Q: What is the target, and where does the antibody sit?

A: It is an HPr domain-containing protein from Bacillus taeanensis, and the site spans helices and neighbouring strands. Nothing here is measured: both structures and outcomes are computed predictions.

Q: Here is the target sequence: MELTTPCLMTKHFDHQKILKLVSKANQFDSYILIVLDQKLINAKSILSAAALNGITGQIRLRAKGTDSEQALETLKQICIEC

And the starting Fv, numbered sequentially along each chain: VH: EVQLVESGGGLIQPGGSLRLSCAASGFTVSDDPMSWVRQAPGKGLEWVSVIILKSVINYADSVKGRFTISRDNSKNTLYLQMSSLRAEDTAVYYCARFDVYRLRYWGQGTMVTVSS VL: DIQMTQSPFTLSASVGDRVTITCRASQSVKYDLNWYQQKPGKAPKLLIYAADKLESGVPSRFSGSESGTDFTLTISSLQPEDFATYYCQQSLNKSVTFGQGTKVEIK

Structure prediction before any mutation:
Amino acid sequence: MELTTPCLMTKHFDHQKILKLVSKANQFDSYILIVLDQKLINAKSILSAAALNGITGQIRLRAKGTDSEQALETLKQICIEC
Amino acid sequence: EVQLVESGGGLIQPGGSLRLSCAASGFTVSDDPMSWVRQAPGKGLEWVSVIILKSVINYADSVKGRFTISRDNSKNTLYLQMSSLRAEDTAVYYCARFDVYRLRYWGQGTMVTVSS
Amino acid sequence: DIQMTQSPFTLSASVGDRVTITCRASQSVKYDLNWYQQKPGKAPKLLIYAADKLESGVPSRFSGSESGTDFTLTISSLQPEDFATYYCQQSLNKSVTFGQGTKVEIK
């Protein structure tokens, strides 16, 4: 099942936040994308997620898989905790 | 305009050391992940190393323990320090910059030849 | 690490031919697969990113597609400037892997 949710980042993503996001994303079986402007970011890849460095504002989280709802809820909390 | 210019290649004996430099312009060298990719004569592309964010670094198994990637922001330059060089390290070494997960910008390459 | 198996290694074709190159990943790499063109003595050039997205300035005769772990690069009508070597490339987390390359030669 594919789910999408908006997420507002009120503070800059820094190195530690990006590492936490990638670590948490890898705990889920779902394929997880972060939609940022024209970029599709693989939340399970530190190489991809490095594009989040210094970013604030609204993004969208997209997940496809059997645990997609739990995946999005967890990642949304990381974005908000900024 | 993004530009990457490699230098420091040359002829070196096995067991020797060499430092490659990649001078960057049109962006700050720490803005995006950067990688070294090599190509032995007549062979395909082989990833060597990547540096991500401040200090997330990884190496291909074939070079781990012998090569060190680094960046110097004051000189806007990426480095590859190579030691314990072997004949199989003979290749053109490219510096490349990621745009997210794709290697979008490449330098011209610098040739490293390791032979007796 | 993900293994990328590219085929064929060499392909002979004529101008105007439809050319298909395949790349198989040892595990899922969805959206993280790219295609590059390399001409002799030059650095590689990005053609396709995210499996099927065309890079700016690349002719529309190039296209990419994906089915499971199988990826294809298609050149719909081969032109003289398309004789080159083509590589697939993926990134998973902090590792990068290239396919072995496919040399497209004039028949």
């Amino acid at each position: 099942m594919e789910l999408t949710t908006p997420c507002l980042m009120t503070k800059h993503f820094d190195h530690q936040k990006i590492l936490k996001l990638v670590s948490k994303a890898n705990q889920f079986d779902s394929y997880i994308l972060i939609v940022l402007d024209q970029k599709l970011i693989n939340a399970k890849s530190i190489l991809s997620a490095a594009a989040l460095n210094g970013i604030t504002g609204q993004i969208r989280l997209r997940a496809k898989g059997t645990d997609s709802e739990q995946a999005l809820e967890t990642l949304k909390q990381i974005c908000i905790e900024c | 305009e993004v530009q990457l210019v490699e230098s420091g290649g040359g002829l070196i004996q096995p067991g020797g050391s060499l430092r490659l430099s990649c001078a960057a312009s049109g962006f700050t060298v720490s803005d995006d992940p950067m990688s070294w990719v090599r190509q032995a004569p007549g062979k395909g592309l082989e990833w060597v190393s990547v540096i991500i964010l401040k200090s997330v670094i990884n190496y291909a198994d074939s070079v781990k323990g012998r090569f060190t990637i680094s960046r110097d922001n004051s000189k806007n330059t990426l480095y590859l320090q190579m030691s314990s060089l072997r004949a199989e390290d003979t290749a053109v070494y490219y510096c490349a910059r990621f745009d997210v997960y794709r290697l979008r910008y490449w330098g011209q390459g610098t040739m490293v030849t390791v032979s007796s | 690490d993900i293994q990328m198996t590219q085929s064929p290694f060499t392909l002979s074709a004529s101008v105007g031919d439809r050319v298909t190159i395949t790349c198989r990943a040892s595990q899922s790499v969805k959206y993280d697969l790219n295609w590059y063109q390399q001409k002799p003595g030059k650095a590689p050039k990005l053609l396709i990113y995210a499996a099927d997205k065309l890079e700016s300035g690349v002719p529309s005769r190039f296209s990419g597609s994906e089915s499971g772990t199988d990826f294809t690069l298609t050149i719909s009508s081969l032109q003289p400037e398309d004789f080159a070597t083509y590589y697939c490339q993926q990134s998973l987390n902090k590792s990068v892997t290239f396919g072995q390359g496919t040399k497209v030669e004039i028949k």

What touches what?

A: On the target's helices, VH Pro33, Ile52 and Phe98 surround Leu47, VH Leu53 lies against His15 and Ile46, and VH Val100 meets Ser48. VL Asn93 hydrogen-bonds to target residues 45 to 47. On the strands, VL Lys30 and Tyr31 touch the target's own Tyr31, and VL Asp32 hydrogen-bonds to target Asn42.

Q: That is our working design. True or false: VH isoleucine 52 to threonine and valine 56 to leucine, with VL tyrosine 31 to tryptophan and aspartate 32 to tyrosine, would favor binding.

A: False; predicted binding is far worse, with no reliable placement. Threonine may cover target Ile46 and Leu47 poorly, and the aspartate that bonds to Asn42 is gone.

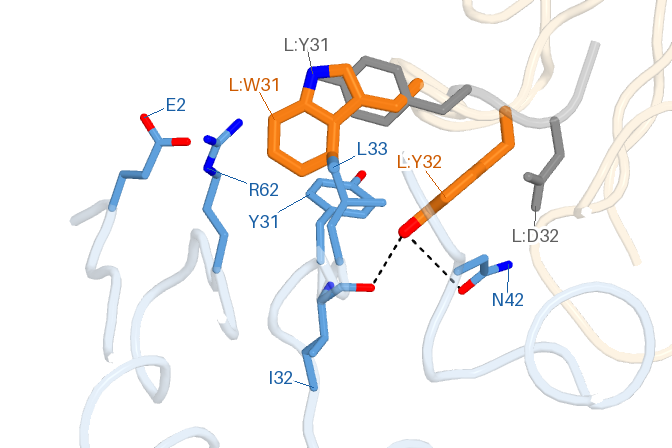
VL tyrosine 31 to tryptophan and aspartate 32 to tyrosine near target Tyr31 and Asn42, with old side chains gray, new ones orange and target residues blue. These views use one predicted model apiece and draw its polar contacts as dashes; the text goes by what most predictions agree on, which may be fewer bonds.

Q: Is binding diminished by VH serine 55 to threonine and valine 100 to leucine?

A: Yes, in the prediction. Valine rests against target Ser48, whereas the longer leucine only grazes it. VH Lys54 gains contact with target His15, but VL loses hydrogen bonds to Asn42, Ser45 and Leu47, which probably matters more.

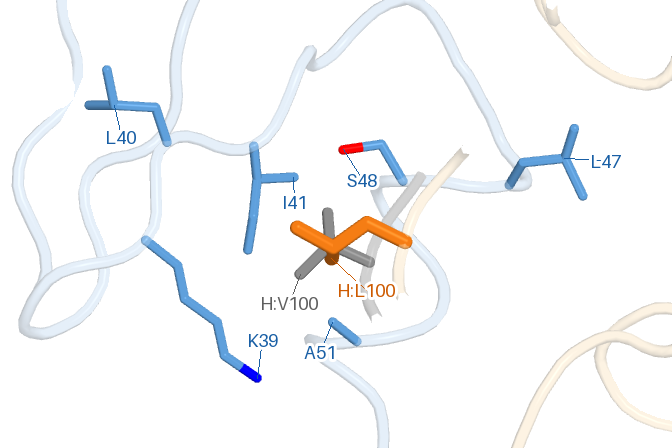
VH valine 100 to leucine near target Leu47, Ser48 and Ala51.

Q: Do VH isoleucine 52 to tyrosine and valine 100 to tyrosine leave affinity intact?

A: No, predicted affinity drops sharply, and the docking becomes uncertain. Large rings may not fit where compact side chains meet target Ile46, Leu47 and Ser48.

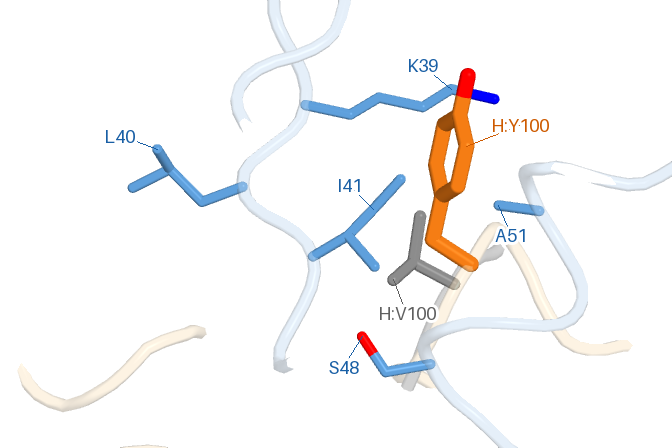
VH valine 100 to tyrosine, overlaid on the earlier pose, near target Ser48.

Q: How do VH leucine 53 to serine, lysine 54 to asparagine and valine 100 to histidine, with VL asparagine 93 to threonine, affect the bound state?

A: The modelled complex is greatly destabilised, with no trustworthy arrangement. Plausibly, serine gives up leucine's hydrophobic contact with target Ile18 and Ile46, while threonine cannot reproduce asparagine's hydrogen bonding.

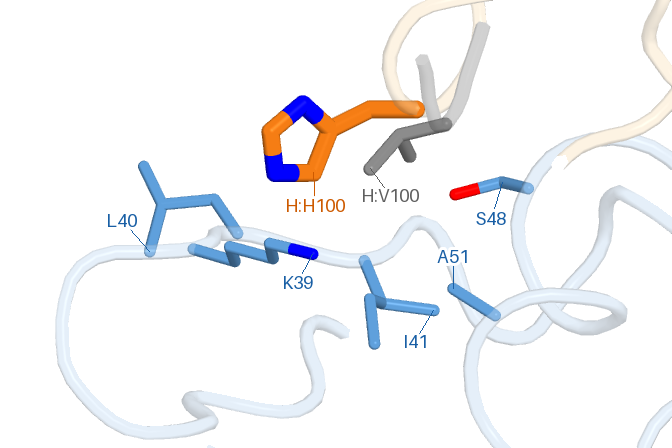
VH valine 100 to histidine near target Ser48 and Ala51.

Q: True or false: VL tyrosine 31 to phenylalanine and valine 96 to threonine would favor binding.

A: False; predicted binding is about the same, so neither is kept. Phenylalanine still lies against target Tyr31 and Leu33, adding a backbone hydrogen bond to the former, so the hydroxyl seems dispensable. Position 96 loses only a glancing contact.

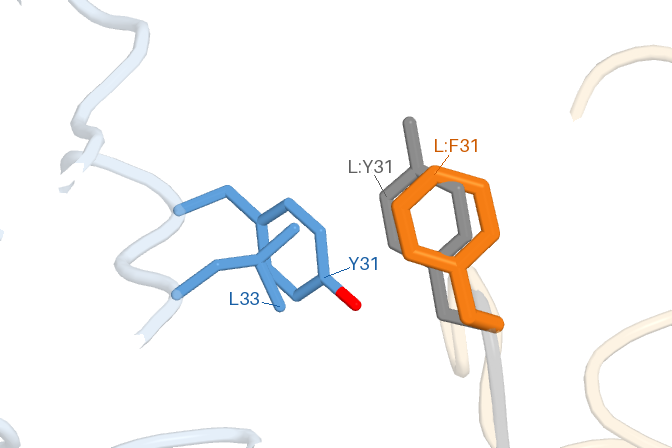
VL tyrosine 31 to phenylalanine near target Tyr31 and Leu33.

Q: Is binding diminished in the mutant with VH isoleucine 52 to glycine and VL tyrosine 31 to asparagine?

A: Yes, predicted binding falls steeply, leaving no dependable pose. The pair probably strips hydrophobic contact from helix and strand together.

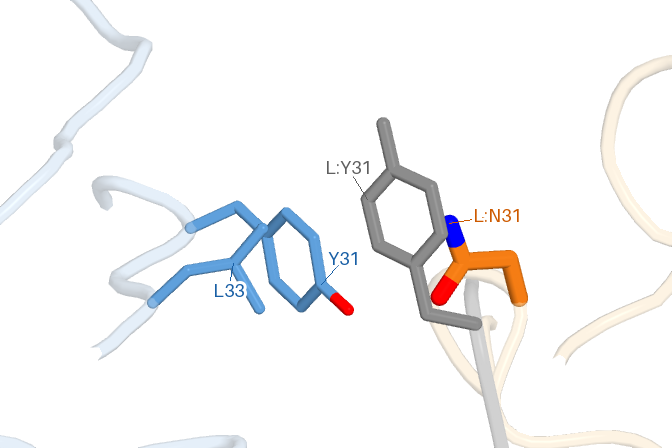
VL tyrosine 31 to asparagine, overlaid on the earlier pose, near target Tyr31 and Leu33.

Q: Is affinity intact after VH proline 33 to tyrosine, isoleucine 52 to valine and serine 55 to lysine, with VL serine 91 to asparagine?

A: No, computed affinity drops greatly, and placement is uncertain. Three of these positions border target Leu47, so its enclosure may be disrupted.

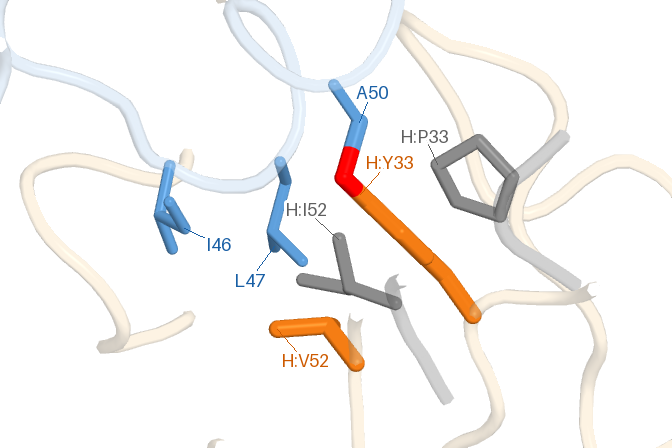
VH proline 33 to tyrosine and isoleucine 52 to valine near target Leu47.

Q: What happens to the bound state with VH aspartate 99 to tyrosine and tyrosine 101 to tryptophan, plus VL tyrosine 31 to aspartate?

A: It is predicted to be destabilised. Tryptophan improves on tyrosine's faint contacts, settling against target Leu40, Ile41 and Ser48, but VL Asp31 loses target Leu33. Trading that ring for a charge may outweigh the gain.

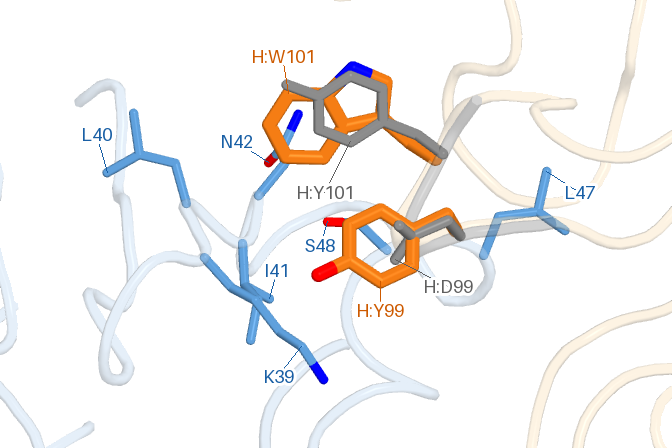
VH aspartate 99 to tyrosine and tyrosine 101 to tryptophan near target Lys39 and Leu40.

Q: True or false: VH proline 33 to glutamate, with VL tyrosine 31 to phenylalanine and lysine 94 to arginine, would favor binding.

A: False; predicted binding is strongly disfavored, without a credible pose. Since the phenylalanine is tolerated earlier, suspicion falls mainly on glutamate, a charge where proline touches nonpolar target Leu47 and Ala50.

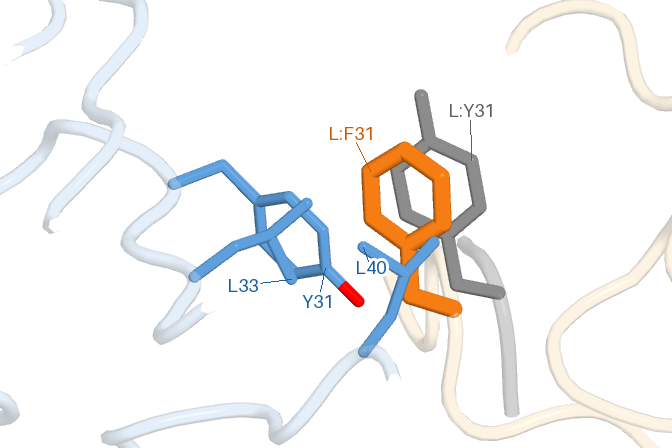
VL tyrosine 31 to phenylalanine near target Tyr31, Leu33 and Leu40.

Q: Is binding diminished by VH valine 56 to isoleucine and isoleucine 57 to threonine, with VL leucine 33 to phenylalanine and leucine 92 to isoleucine?

A: No, predicted binding is enhanced, and all four enter the working design. VH Ile56 brushes target Leu19 and Ile46, and VL Ile92 brushes Asn42 and Ser45, contacts as faint as their predecessors'. The others make no lasting contact, so the interface does not explain the gain.

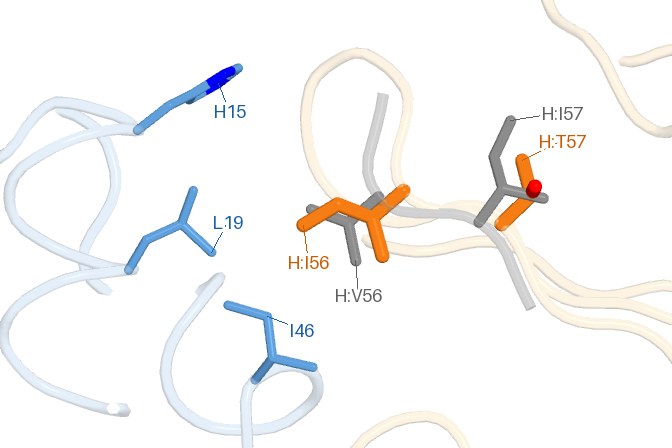
VH valine 56 to isoleucine and isoleucine 57 to threonine near target Leu19 and Ile46.

Q: Do VH phenylalanine 98 to leucine and valine 100 to tryptophan, with VL isoleucine 92 to aspartate and asparagine 93 to isoleucine, leave affinity intact?

A: No, expected affinity drops heavily. Tryptophan reaches target Leu36, Lys39, Ile41 and Ala51, but target Leu47 loses its contact with VH Pro33 and its backbone bond to VL position 93. The added bulk may shift the antibody.

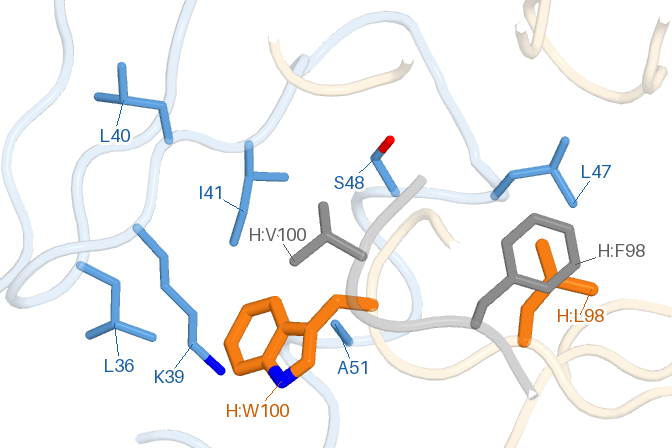
VH phenylalanine 98 to leucine and valine 100 to tryptophan near target Ile41 and Leu47.

Q: How does the bound state respond to VH isoleucine 52 to valine and phenylalanine 98 to glutamate, with VL aspartate 32 to tyrosine and asparagine 93 to lysine?

A: It is severely destabilised in the model, with no convincing placement. Glutamate is probably a poor neighbour for target Leu47, and the VL replacements endanger hydrogen bonds to Asn42 and Ser45.

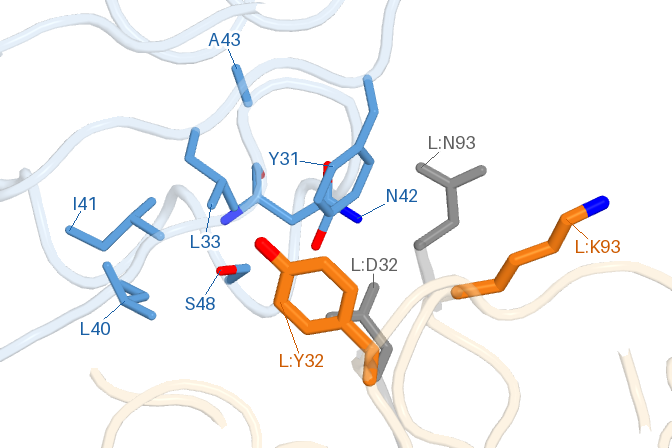
VL aspartate 32 to tyrosine and asparagine 93 to lysine, overlaid on the earlier pose, near target Asn42.

Q: True or false: VH aspartate 32 to tyrosine, leucine 53 to isoleucine and tyrosine 101 to serine would favor binding.

A: True, as predicted, and all three join the working design. Isoleucine keeps target His15 and Ile46 while exchanging Ile18, Ala50 and Asn53 for Leu19. VH Val100 moves from target Ser48 to Ala51. VH Tyr32 makes no stable contact and Ser101 only skims the surface. The fit may be easier, but no single replacement can take credit.

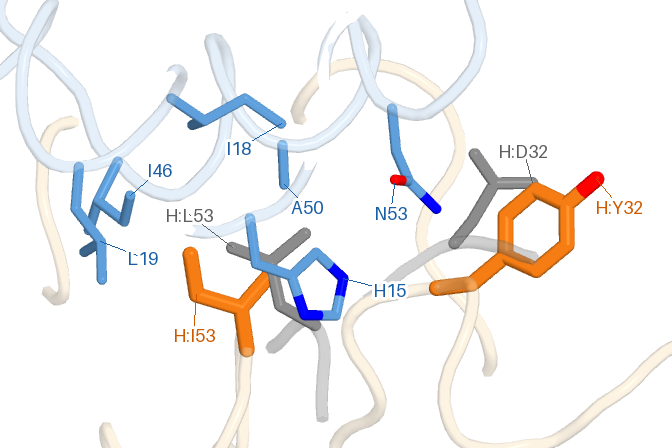
VH leucine 53 to isoleucine and aspartate 32 to tyrosine, with target His15, Leu19 and Ile46.

Q: Is binding diminished by VH proline 33 to isoleucine and isoleucine 52 to proline, with VL lysine 30 to serine and serine 91 to glycine?

A: Yes, predicted binding is much weaker, and the pose is unresolved. Moving prolines and adding glycine could reshape the loops around target Leu47.

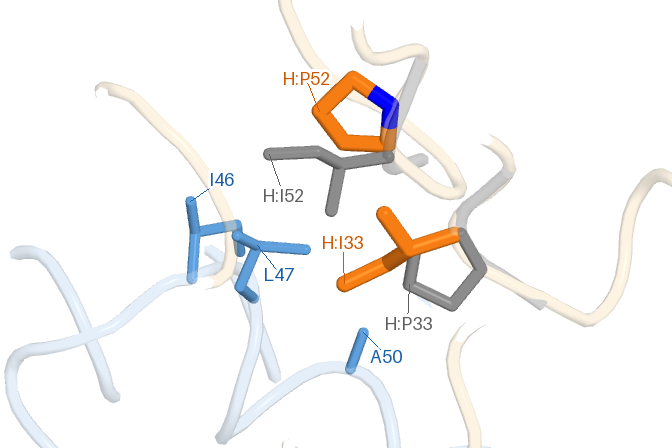
VH proline 33 to isoleucine and isoleucine 52 to proline, overlaid on the earlier pose, near target Leu47.

Q: Is affinity preserved with VH isoleucine 53 to tryptophan and lysine 54 to serine, plus VL tyrosine 31 to valine and aspartate 32 to proline?

A: No, modelled affinity plunges. Tryptophan adds target Ile18 and Ala50, but serine lets go of His15, valine loses Leu33 and Leu40, and proline forfeits the Asn42 hydrogen bond. Extra helix contact apparently cannot compensate.

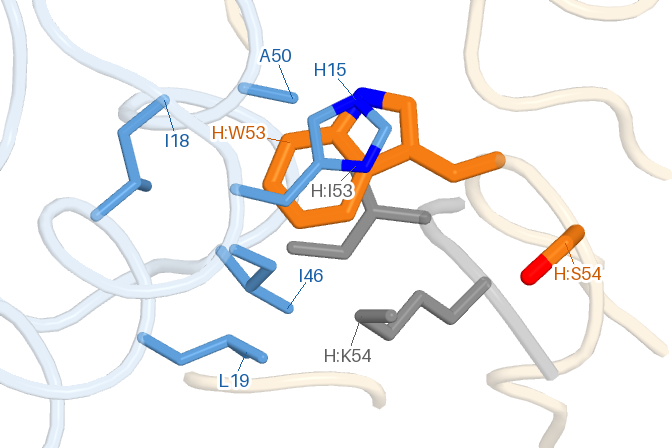
VH isoleucine 53 to tryptophan and lysine 54 to serine near target His15 and Ile18.

Q: How would you characterise the bound state after VH isoleucine 53 to valine, isoleucine 56 to phenylalanine and serine 101 to arginine, with VL tyrosine 31 to serine?

A: Greatly destabilised in the prediction, and too uncertain to show contacts. Both isoleucines touching target Leu19 change, and the ring covering target Tyr31, Leu33 and Leu40 disappears; either could contribute.

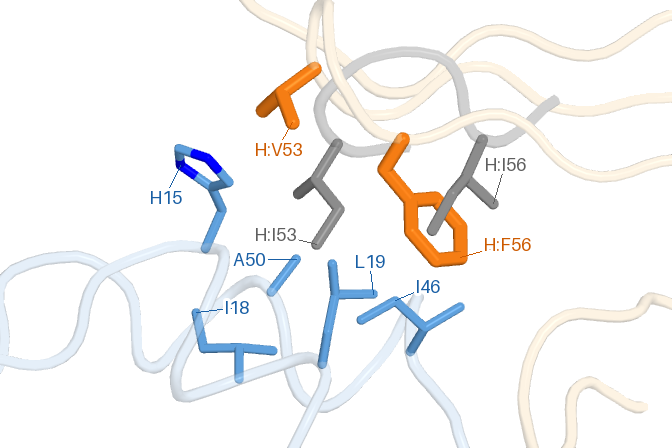
VH isoleucine 53 to valine and isoleucine 56 to phenylalanine near target Leu19.

Q: True or false: VH phenylalanine 98 to tryptophan and arginine 102 to glutamate would favor binding.

A: True; predicted binding improves, and both are kept. Tryptophan retains target Leu47, perhaps covering it more fully. VH Val100 regains target Ser48, though VL Asn93 loses its backbone bond to Leu47. Position 102 has no persistent contact before or after, but its charge reversal could act indirectly.

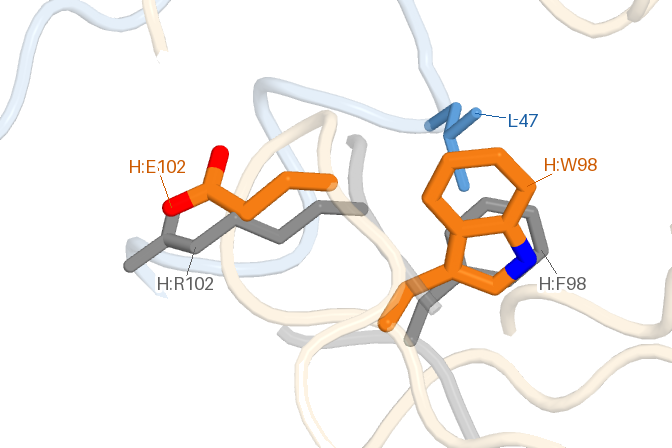
VH phenylalanine 98 to tryptophan and arginine 102 to glutamate, with target Leu47.

Q: Which design is best overall?

A: That last mutant, predicted to bind far better than the start, with a confidently modelled interface. It carries VH Tyr32, Ile53, Ile56, Thr57, Trp98, Ser101 and Glu102, and VL Phe33 and Ile92.

Its sequence is: VH: EVQLVESGGGLIQPGGSLRLSCAASGFTVSDYPMSWVRQAPGKGLEWVSVIIIKSITNYADSVKGRFTISRDNSKNTLYLQMSSLRAEDTAVYYCARWDVSELRYWGQGTMVTVSS VL: DIQMTQSPFTLSASVGDRVTITCRASQSVKYDFNWYQQKPGKAPKLLIYAADKLESGVPSRFSGSESGTDFTLTISSLQPEDFATYYCQQSINKSVTFGQGTKVEIK

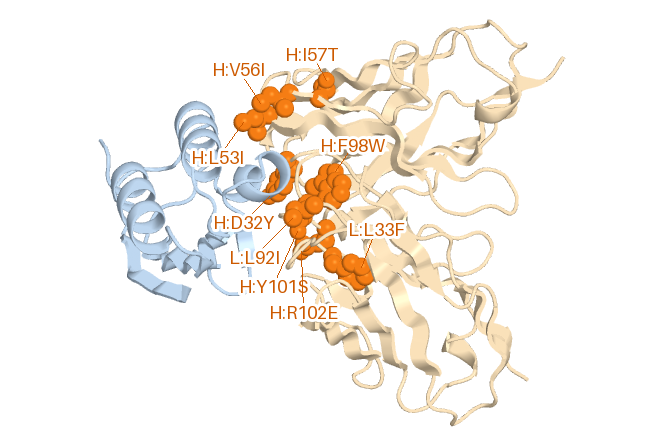
The final complex, with target pale blue, binder pale orange and side chains that differ from the start as orange spheres.

Q: What does this target want from a binder?

A: The predictions favor a nonpolar enclosure for target Ile46 and Leu47, built from VH Pro33, Ile52 and an aromatic at 98. Compact branched side chains suit VH 53, beside target His15 and Leu19, and VH 100, beside Ser48 and Ala51. On the strands, they favor tyrosine or phenylalanine at VL 31, and VL Asp32 bonding to target Asn42.

Mutants that replace VH Pro33 or Ile52, enlarge VH Val100, remove the ring at VL 31, or replace VL Asp32 or Asn93 all fare worse in the model, sometimes despite new contacts. Those replacements always come with others, so each warning is an inference.